A tryptophan flanked by other aromatic residues sat at the centre of the modelled binding site on Campylobacter flavodoxin, the target of a 77-residue minibinder. All structures and outcomes described here were computed, so the rankings reflect predicted interfaces and not measured affinities.

Target sequence: MNANDTILVYFSATNRTKNVANIIAQKLGVKSVSLEPKEPYTLQDLDYNNPKARVYVELQTRPNVALKNALISDWQSYKNVIIGYPIWWYDYAWVMNEFLTSNDFNGKNIAVFATSASSGLGTSAENLAKKAKGAKIIAKKGFEMINERQIWAWLDSIKGEM

Starting binder sequence: DEEEEDDEIFEKQLAYMIRDLFYIIKNGDPESAEKAERLIERLNSGDTPEEKRNEIFKVPPSFNQLLAANGLSPFYF

A model of the two together, with the target as the first chain:
């Protein structure tokens, strides 16, 4: 794996997915980019048991969530992309969609990781691959109990794939 | 075709919802198991993909509460 040919792109509504992304980026020595919604999520927005909360309404309406910067700088230079997200309703957080459709994934290798409470990856890896047209998924992992040892073990298991 | 892709996504998500409900039937207390059985019946009441998709969108409050009571969650933040 060549760190200069690899970028990590992630979304985190809190710090949970961000913490995993930081460990991976530091271990691999790769650039990391956080996807930032134009309208950040508040704690009230994330109350998925409240039918009026933003995340609950978005589950029903499935909007395109606008990002501050959907385009990745120097995108064409990266052969490998590590993509990280929390699981929102058995799938990748729909915040990822603008990033996935705004950048050309043709010919890229992608490795995905998800953070989840109990679902594992759910449908996220295959649905993300459909949105990232032309990419090849070379690795995928769901993290339900997040610790550095599990993250490093996963990275060791895939180091020859990138 | 976006409509066919959306149907496939929802059908797979329905399968994960039903998997979690079966887990609760097998491992939960009798009250949770009864609620899970009723939700499965509701989710299976539609005859077409559109009808099943509509039921998925109606269930989240009671579904989320039942999963949480049994240590599960379809969301992580």
């Amino acid at each position: 794996m060549n760190a200069n040919d690899t970028i990590l792109v992630y979304f985190s509504a809190t710090n949970r997915t961000k913490n995993v992304a930081n460990i991976i980026a530091q271990k691999l020595g790769v650039k990391s980019v956080s996807l930032e919604p134009k309208e950040p999520y508040t704690l009230q927005d994330l109350d998925y048991n409240n039918p009026k909360a933003r995340v609950y309404v978005e589950l029903q309406t499935r909007p395109n969530v606008a990002l501050k910067n959907a385009l990745i700088s120097d995108w064409q230079s990266y052969k490998n992309v590590i993509i990280g997200y929390p699981i929102w309703w058995y799938d990748y957080a729909w915040v990822m969609n603008e990033f996935l459709t705004s950048n050309d994934f043709n010919g890229k290798n992608i490795a995905v990781f998800a953070t989840s409470a109990s679902s594992g990856l759910g449908t996220s890896a295959e649905n993300l691959a459909k949105k990232a047209k032309g990419a090849k998924i070379i690795a995928k992992k769901g993290f339900e109990m997040i610790n550095e040892r599990q993250i490093w073990a996963w990275l060791d298991s895939i180091k020859g794939e990138m | 075709d976006e409509e066919e892709e959306d149907d496939e996504i929802f059908e797979k998500q329905l399968a994960y919802m039903i998997r979690d409900l079966f887990y609760i039937i097998k491992n939960g207390d009798p009250e949770s198991a009864e609620k899970a059985e009723r939700l499965i019946e509701r989710l299976n009441s539609g005859d077409t993909p559109e009808e099943k998709r509509n039921e998925i969108f109606k269930v989240p409050p009671s579904f989320n509460q039942l999963l949480a009571a049994n240590g599960l969650s379809p969301f992580y933040f």

That tryptophan, the target's Trp89, met the binder's first helix, third helix and C-terminal loop. The helices also covered the target's Tyr90 and Tyr56, while the loop, from Ser73 to Phe77, reached toward its Tyr48, Trp88 and Thr14.

Y16V+F57L ranked worse than the starting design. In the first helix, Tyr16 had rested against the target's Tyr90, Gly122 and Thr123 and hydrogen-bonded to the Gly122 backbone, whereas valine reached only Tyr90. In the third helix, Leu57 gave up most of the contact with target Gln60. Either smaller side chain could have caused the decline.

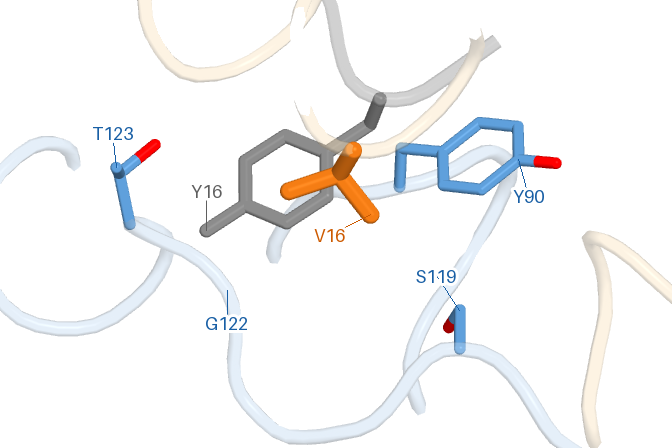
Y16V is shown near Tyr90, Gly122 and Thr123, with the old side chain gray, the new one orange and target residues blue. Throughout, dashed lines are the polar contacts of just the one model drawn; the discussion ignores those that don't recur across predictions.

M17R+D20Q+F75L scored far below the start, and no reliable complex was predicted. Binder Met17 had lain against the target's Trp89 and Tyr90, and Asp20 had hydrogen-bonded to that tyrosine. In the loop, Phe75 had filled a pocket lined by target residues including Tyr48, Val55, Trp88 and Trp89. Adding charge at a nonpolar contact and removing the ring were both plausible causes.

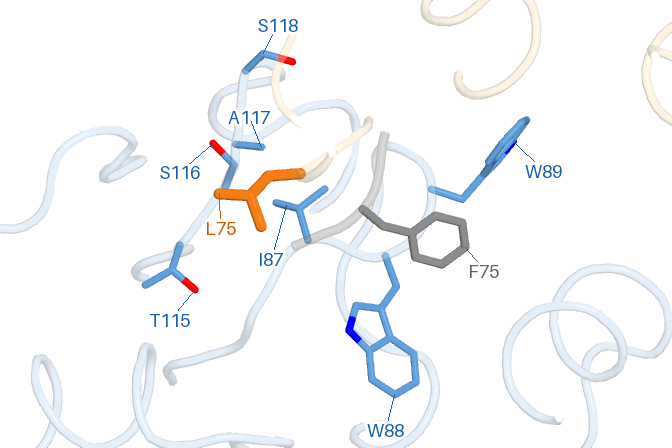
F75L is laid onto the earlier design's pose beside target Ile87, Trp88 and Trp89.

P60K+G71S+F75K also ranked far worse, leaving the binder's placement uncertain. Pro60 in the third helix had contacted the target's Tyr56 and Trp89, while Gly71 in the loop had only grazed target Ser118. Both lysines introduced charge at largely nonpolar contacts, where shedding water would probably be costly.

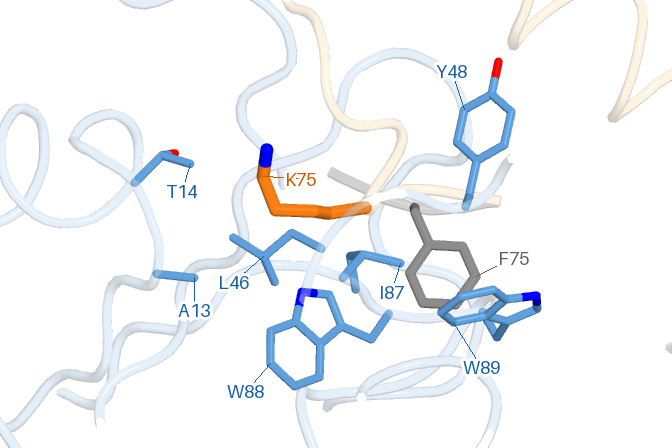
F75K is shown with target Tyr48, Trp88 and Trp89.

F10L+N64A scored about level with the start and was not kept. Neither residue at binder position 10 touched the target consistently. Alanine lost the packing and backbone hydrogen bond that Asn64, in the third helix, had made with target Tyr48, suggesting that these were dispensable in this setting.

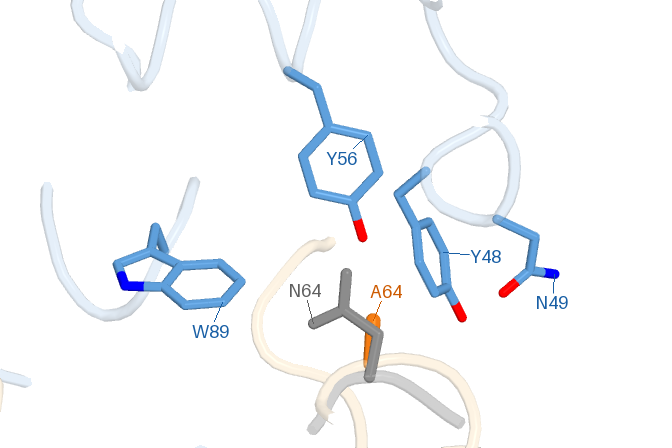
N64A is shown with target Tyr48, Asn49, Tyr56 and Trp89.

With P74A+F77A, the variant fell far below the start and had no dependable binding geometry. The binder's Pro74 had nestled against target Trp89 and Tyr90, with hydrogen bonds between the backbones. Phe77 had bonded through its backbone to target Thr14 and covered Leu46, Tyr48, Val55 and Trp88. Alanine can still form backbone bonds, so lost rigidity or packing seemed the likelier cause.

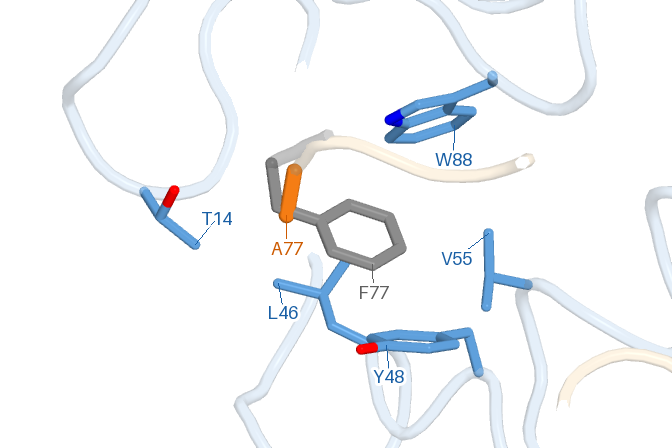
F77A is shown with target Thr14, Leu46, Tyr48 and Trp88.

N64S+S73L ranked far worse and could not be placed with confidence. Binder Asn64 and Ser73 had both hydrogen-bonded to target Tyr48. Because alanine had been tolerated at position 64, suspicion fell on Leu73, which replaced a small hydroxyl-bearing side chain with nonpolar bulk, although that swap was not tested alone.

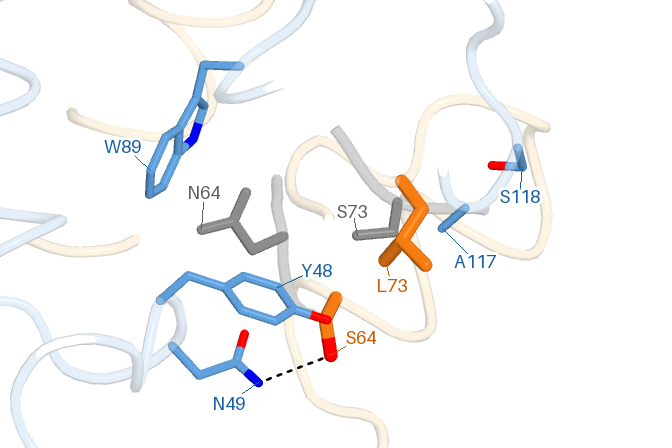
S73L and N64S are shown with target Tyr48, Trp89 and Ser118.

L39I+P60L+F77P scored above the start and became the best design so far. Position 39, in the second helix, had no persistent target contact. Leu60 met the target's Tyr56 and Trp89, as proline had. Pro77 kept a backbone bond to target Thr14 and sat against Thr14 and Leu46, but no longer reached Tyr48, Val55 or Trp88. A stiffer terminus or a closer fit by leucine may have helped, though the contacts did not clearly explain the gain.

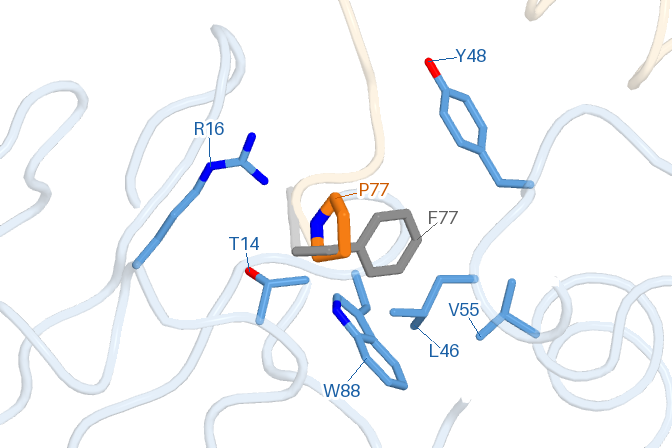
F77P is shown with target Thr14, Leu46, Tyr48 and Trp88.

Adding D7N+A68K gave a variant that ranked better again, and both swaps were carried forward. Binder position 7 made no steady contact before or after, and Lys68 only brushed target Asn49. Elsewhere, binder Tyr16 regained its hold on the target's Gly122 backbone and Thr123, while the third helix lost some contacts. The benefit may have been indirect, perhaps through the reduced negative charge.

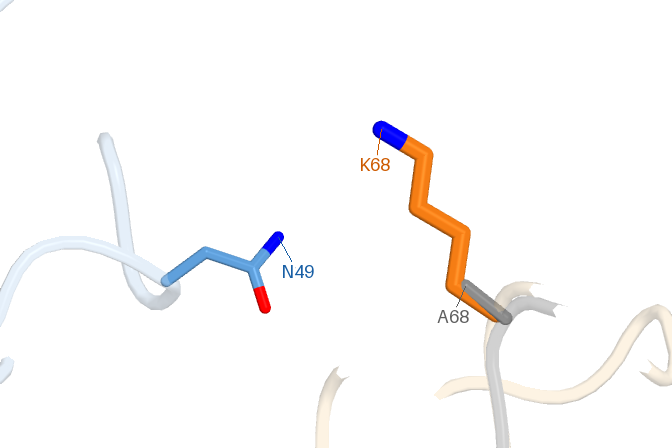
A68K is shown beside target Asn49.

K12T+D20F scored far below the best design so far, with no trustworthy arrangement of the complex. Binder Lys12 had touched target Thr123 and lain near the like-charged Lys130, so its removal might have eased repulsion. Phe20, however, could not reproduce the hydrogen bond from Asp20 to target Tyr90. This loss was a plausible cause, since the earlier variant lacking Asp20 had also fared badly.

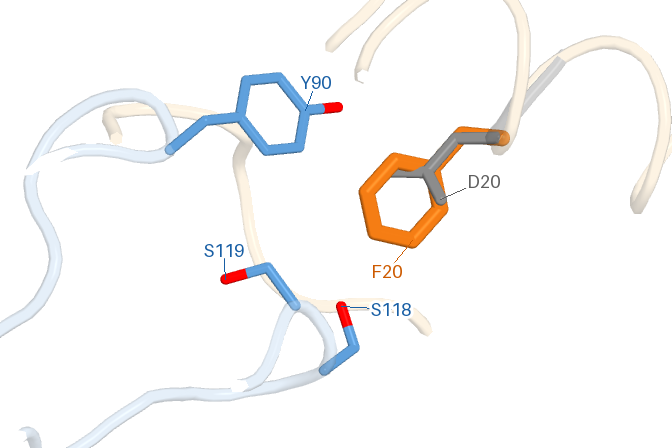
D20F is laid onto the earlier design's pose near target Tyr90, Ser118 and Ser119.

L67M+F75S ranked worse. Binder position 67 only skimmed target Tyr90 with either side chain. Ser75 retained contact with target Tyr48 and hydrogen-bonded to the Trp89 backbone, but lost Val55 and Trp88. The new polar bond apparently did not make up for the missing ring.

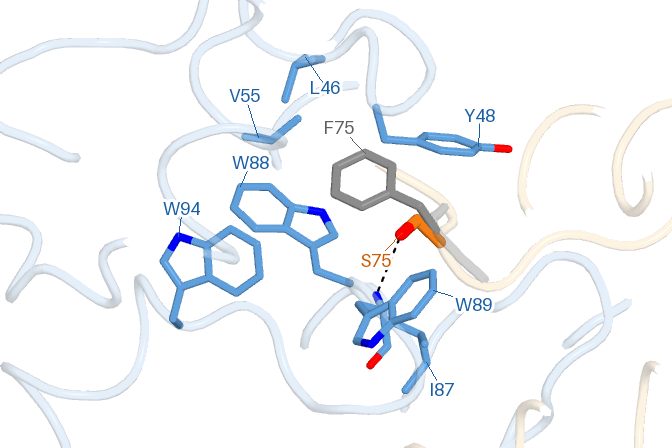
F75S is shown with target Tyr48, Val55, Trp88 and Trp89.

For M17R+F57E, the ranking was far worse and the predicted placement unreliable. Binder Met17 had covered target Trp89 and Tyr90, and Phe57 had leaned on target Leu59 and Gln60. Both swaps replaced hydrophobic packing with charge, which probably suited these surfaces poorly.

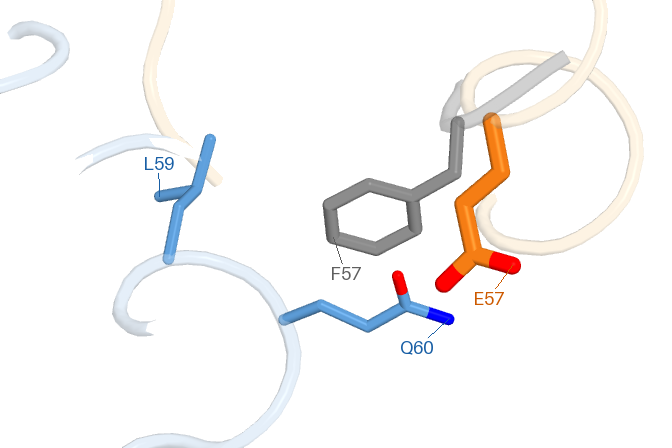
F57E is laid onto the earlier design's pose beside target Leu59 and Gln60.

Q13F+P61H scored above the best design so far and replaced it. In the first helix, Gln13 had hydrogen-bonded to the backbone of target Trp89, whereas Phe13 lay against Leu59, Trp89 and Tyr90, a surface suited to an aromatic ring. In the third helix, His61 exchanged proline's packing against target Tyr56 for contact with Pro51, a hydrogen bond to the Asn49 backbone and a bond from its own backbone to Tyr56. Either swap could have driven the gain, which came even though binder Met17 lost its aromatic contacts.

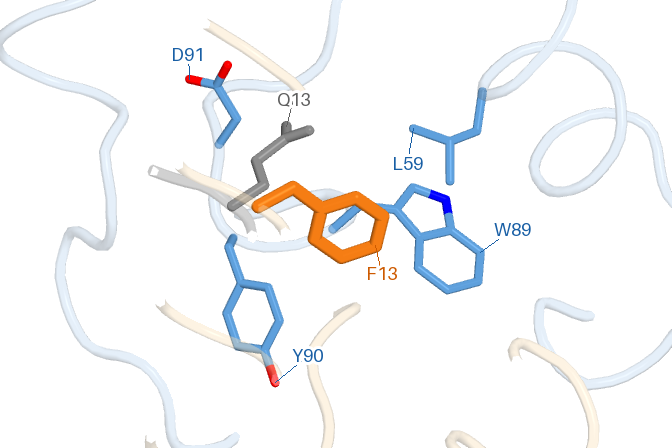
Q13F is shown with target Leu59, Trp89 and Tyr90.

D6L+N64H ranked worse than this new design. Leucine removed the salt bridge between Asp6, in the first helix, and target Arg62. His64 preserved asparagine's contacts and added a hydrogen bond to target Tyr56, but binder His61 lost its bond to that tyrosine, and Ser73 its bond to target Tyr48. The missing charge pair or crowding by histidine may have been responsible.

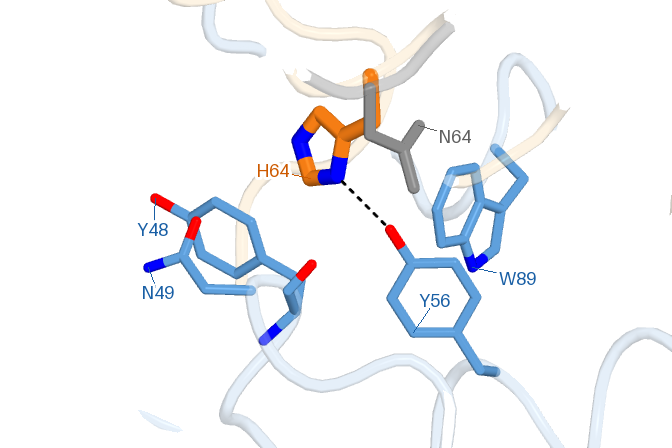
N64H is shown with target Tyr48, Tyr56 and Trp89.

L67T+F75A scored far below the best design so far. Thr67 lost an already marginal contact with target Tyr90. Ala75 still touched the target's Tyr48, Trp88 and Trp89 but no longer reached Val55, and its methyl group presumably left much of the pocket empty.

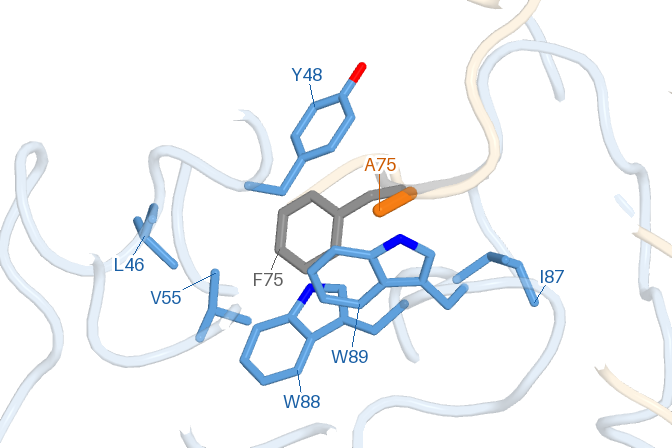
F75A is shown with target Tyr48, Val55, Trp88 and Trp89.

The F10E+Y76V+P77W variant ranked worse. Binder Glu10 formed a salt bridge with target Arg62 but lost phenylalanine's contact with Leu59. Val76 kept the backbone pairing with target Ile87 while losing tyrosine's hydrogen bond to Arg16, and Trp77 added contact with target Tyr48. Reduced helix packing or the loss of proline's constraint might have outweighed these additions, but the swaps could not be separated.

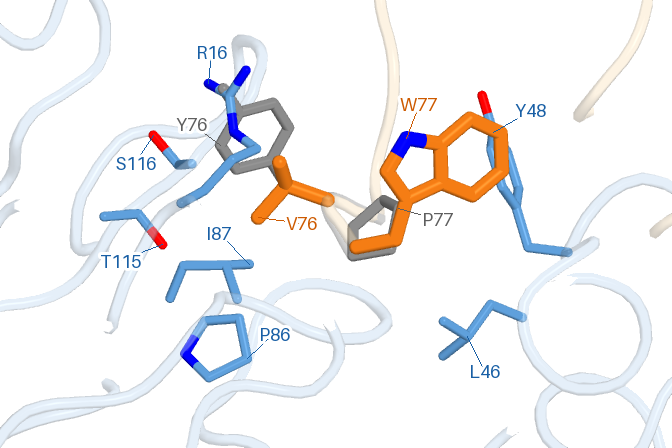
Y76V and P77W are shown with target Arg16, Leu46, Tyr48 and Ile87.

D6E+Y76S left the ranking essentially unchanged and was not adopted. Binder Glu6 maintained the salt bridge to target Arg62, and Ser76 retained hydrogen bonds to target Arg16 and the Ile87 backbone. Position 76 therefore appeared able to do without a ring when those polar contacts survived.

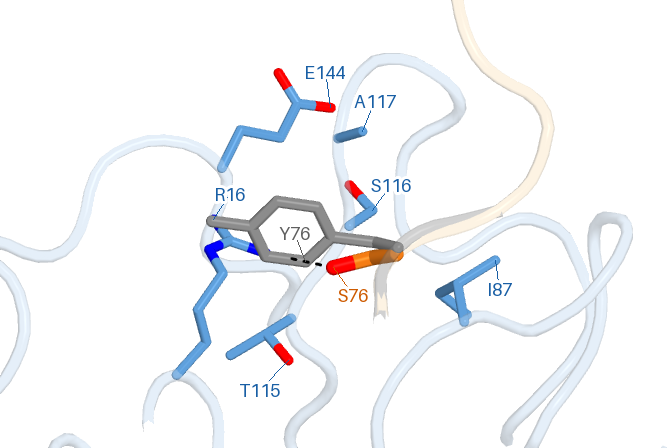
Y76S is shown with target Arg16, Ile87, Ser116 and Ala117.

The best design overall carried D7N+Q13F+L39I+P60L+P61H+A68K+F77P. It ranked far better than the start, and its interface was predicted with confidence.

Final binder sequence: DEEEEDNEIFEKFLAYMIRDLFYIIKNGDPESAEKAERIIERLNSGDTPEEKRNEIFKVLHSFNQLLKANGLSPFYP

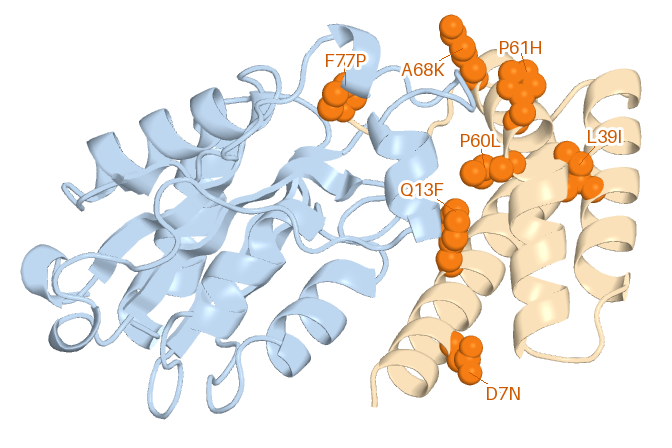
The final complex is shown with the target pale blue, the binder pale orange and side chains that differ from the start as orange spheres.

Taken together, the predictions favored a binder that covered the target's aromatic surface with nonpolar side chains and hydrogen-bonded around it, although no swap was tested alone. The clearest preference was for binder Phe75 among target Tyr48, Val55, Trp88 and Trp89, within a loop that retained Ser73, Pro74 and its backbone bonds. Position 76 accepted tyrosine or serine, and proline served at 77. On the binder's helices, the favored combination was aromatic residues at 13, 16 and 57, leucine at 60, histidine at 61, Asp20 facing target Tyr90, and an acidic residue at 6 facing target Arg62. The predictions disfavored variants with a smaller or charged residue at binder position 75, charge at 17, 57 or 60, or nonpolar bulk in place of Asp20 or Ser73.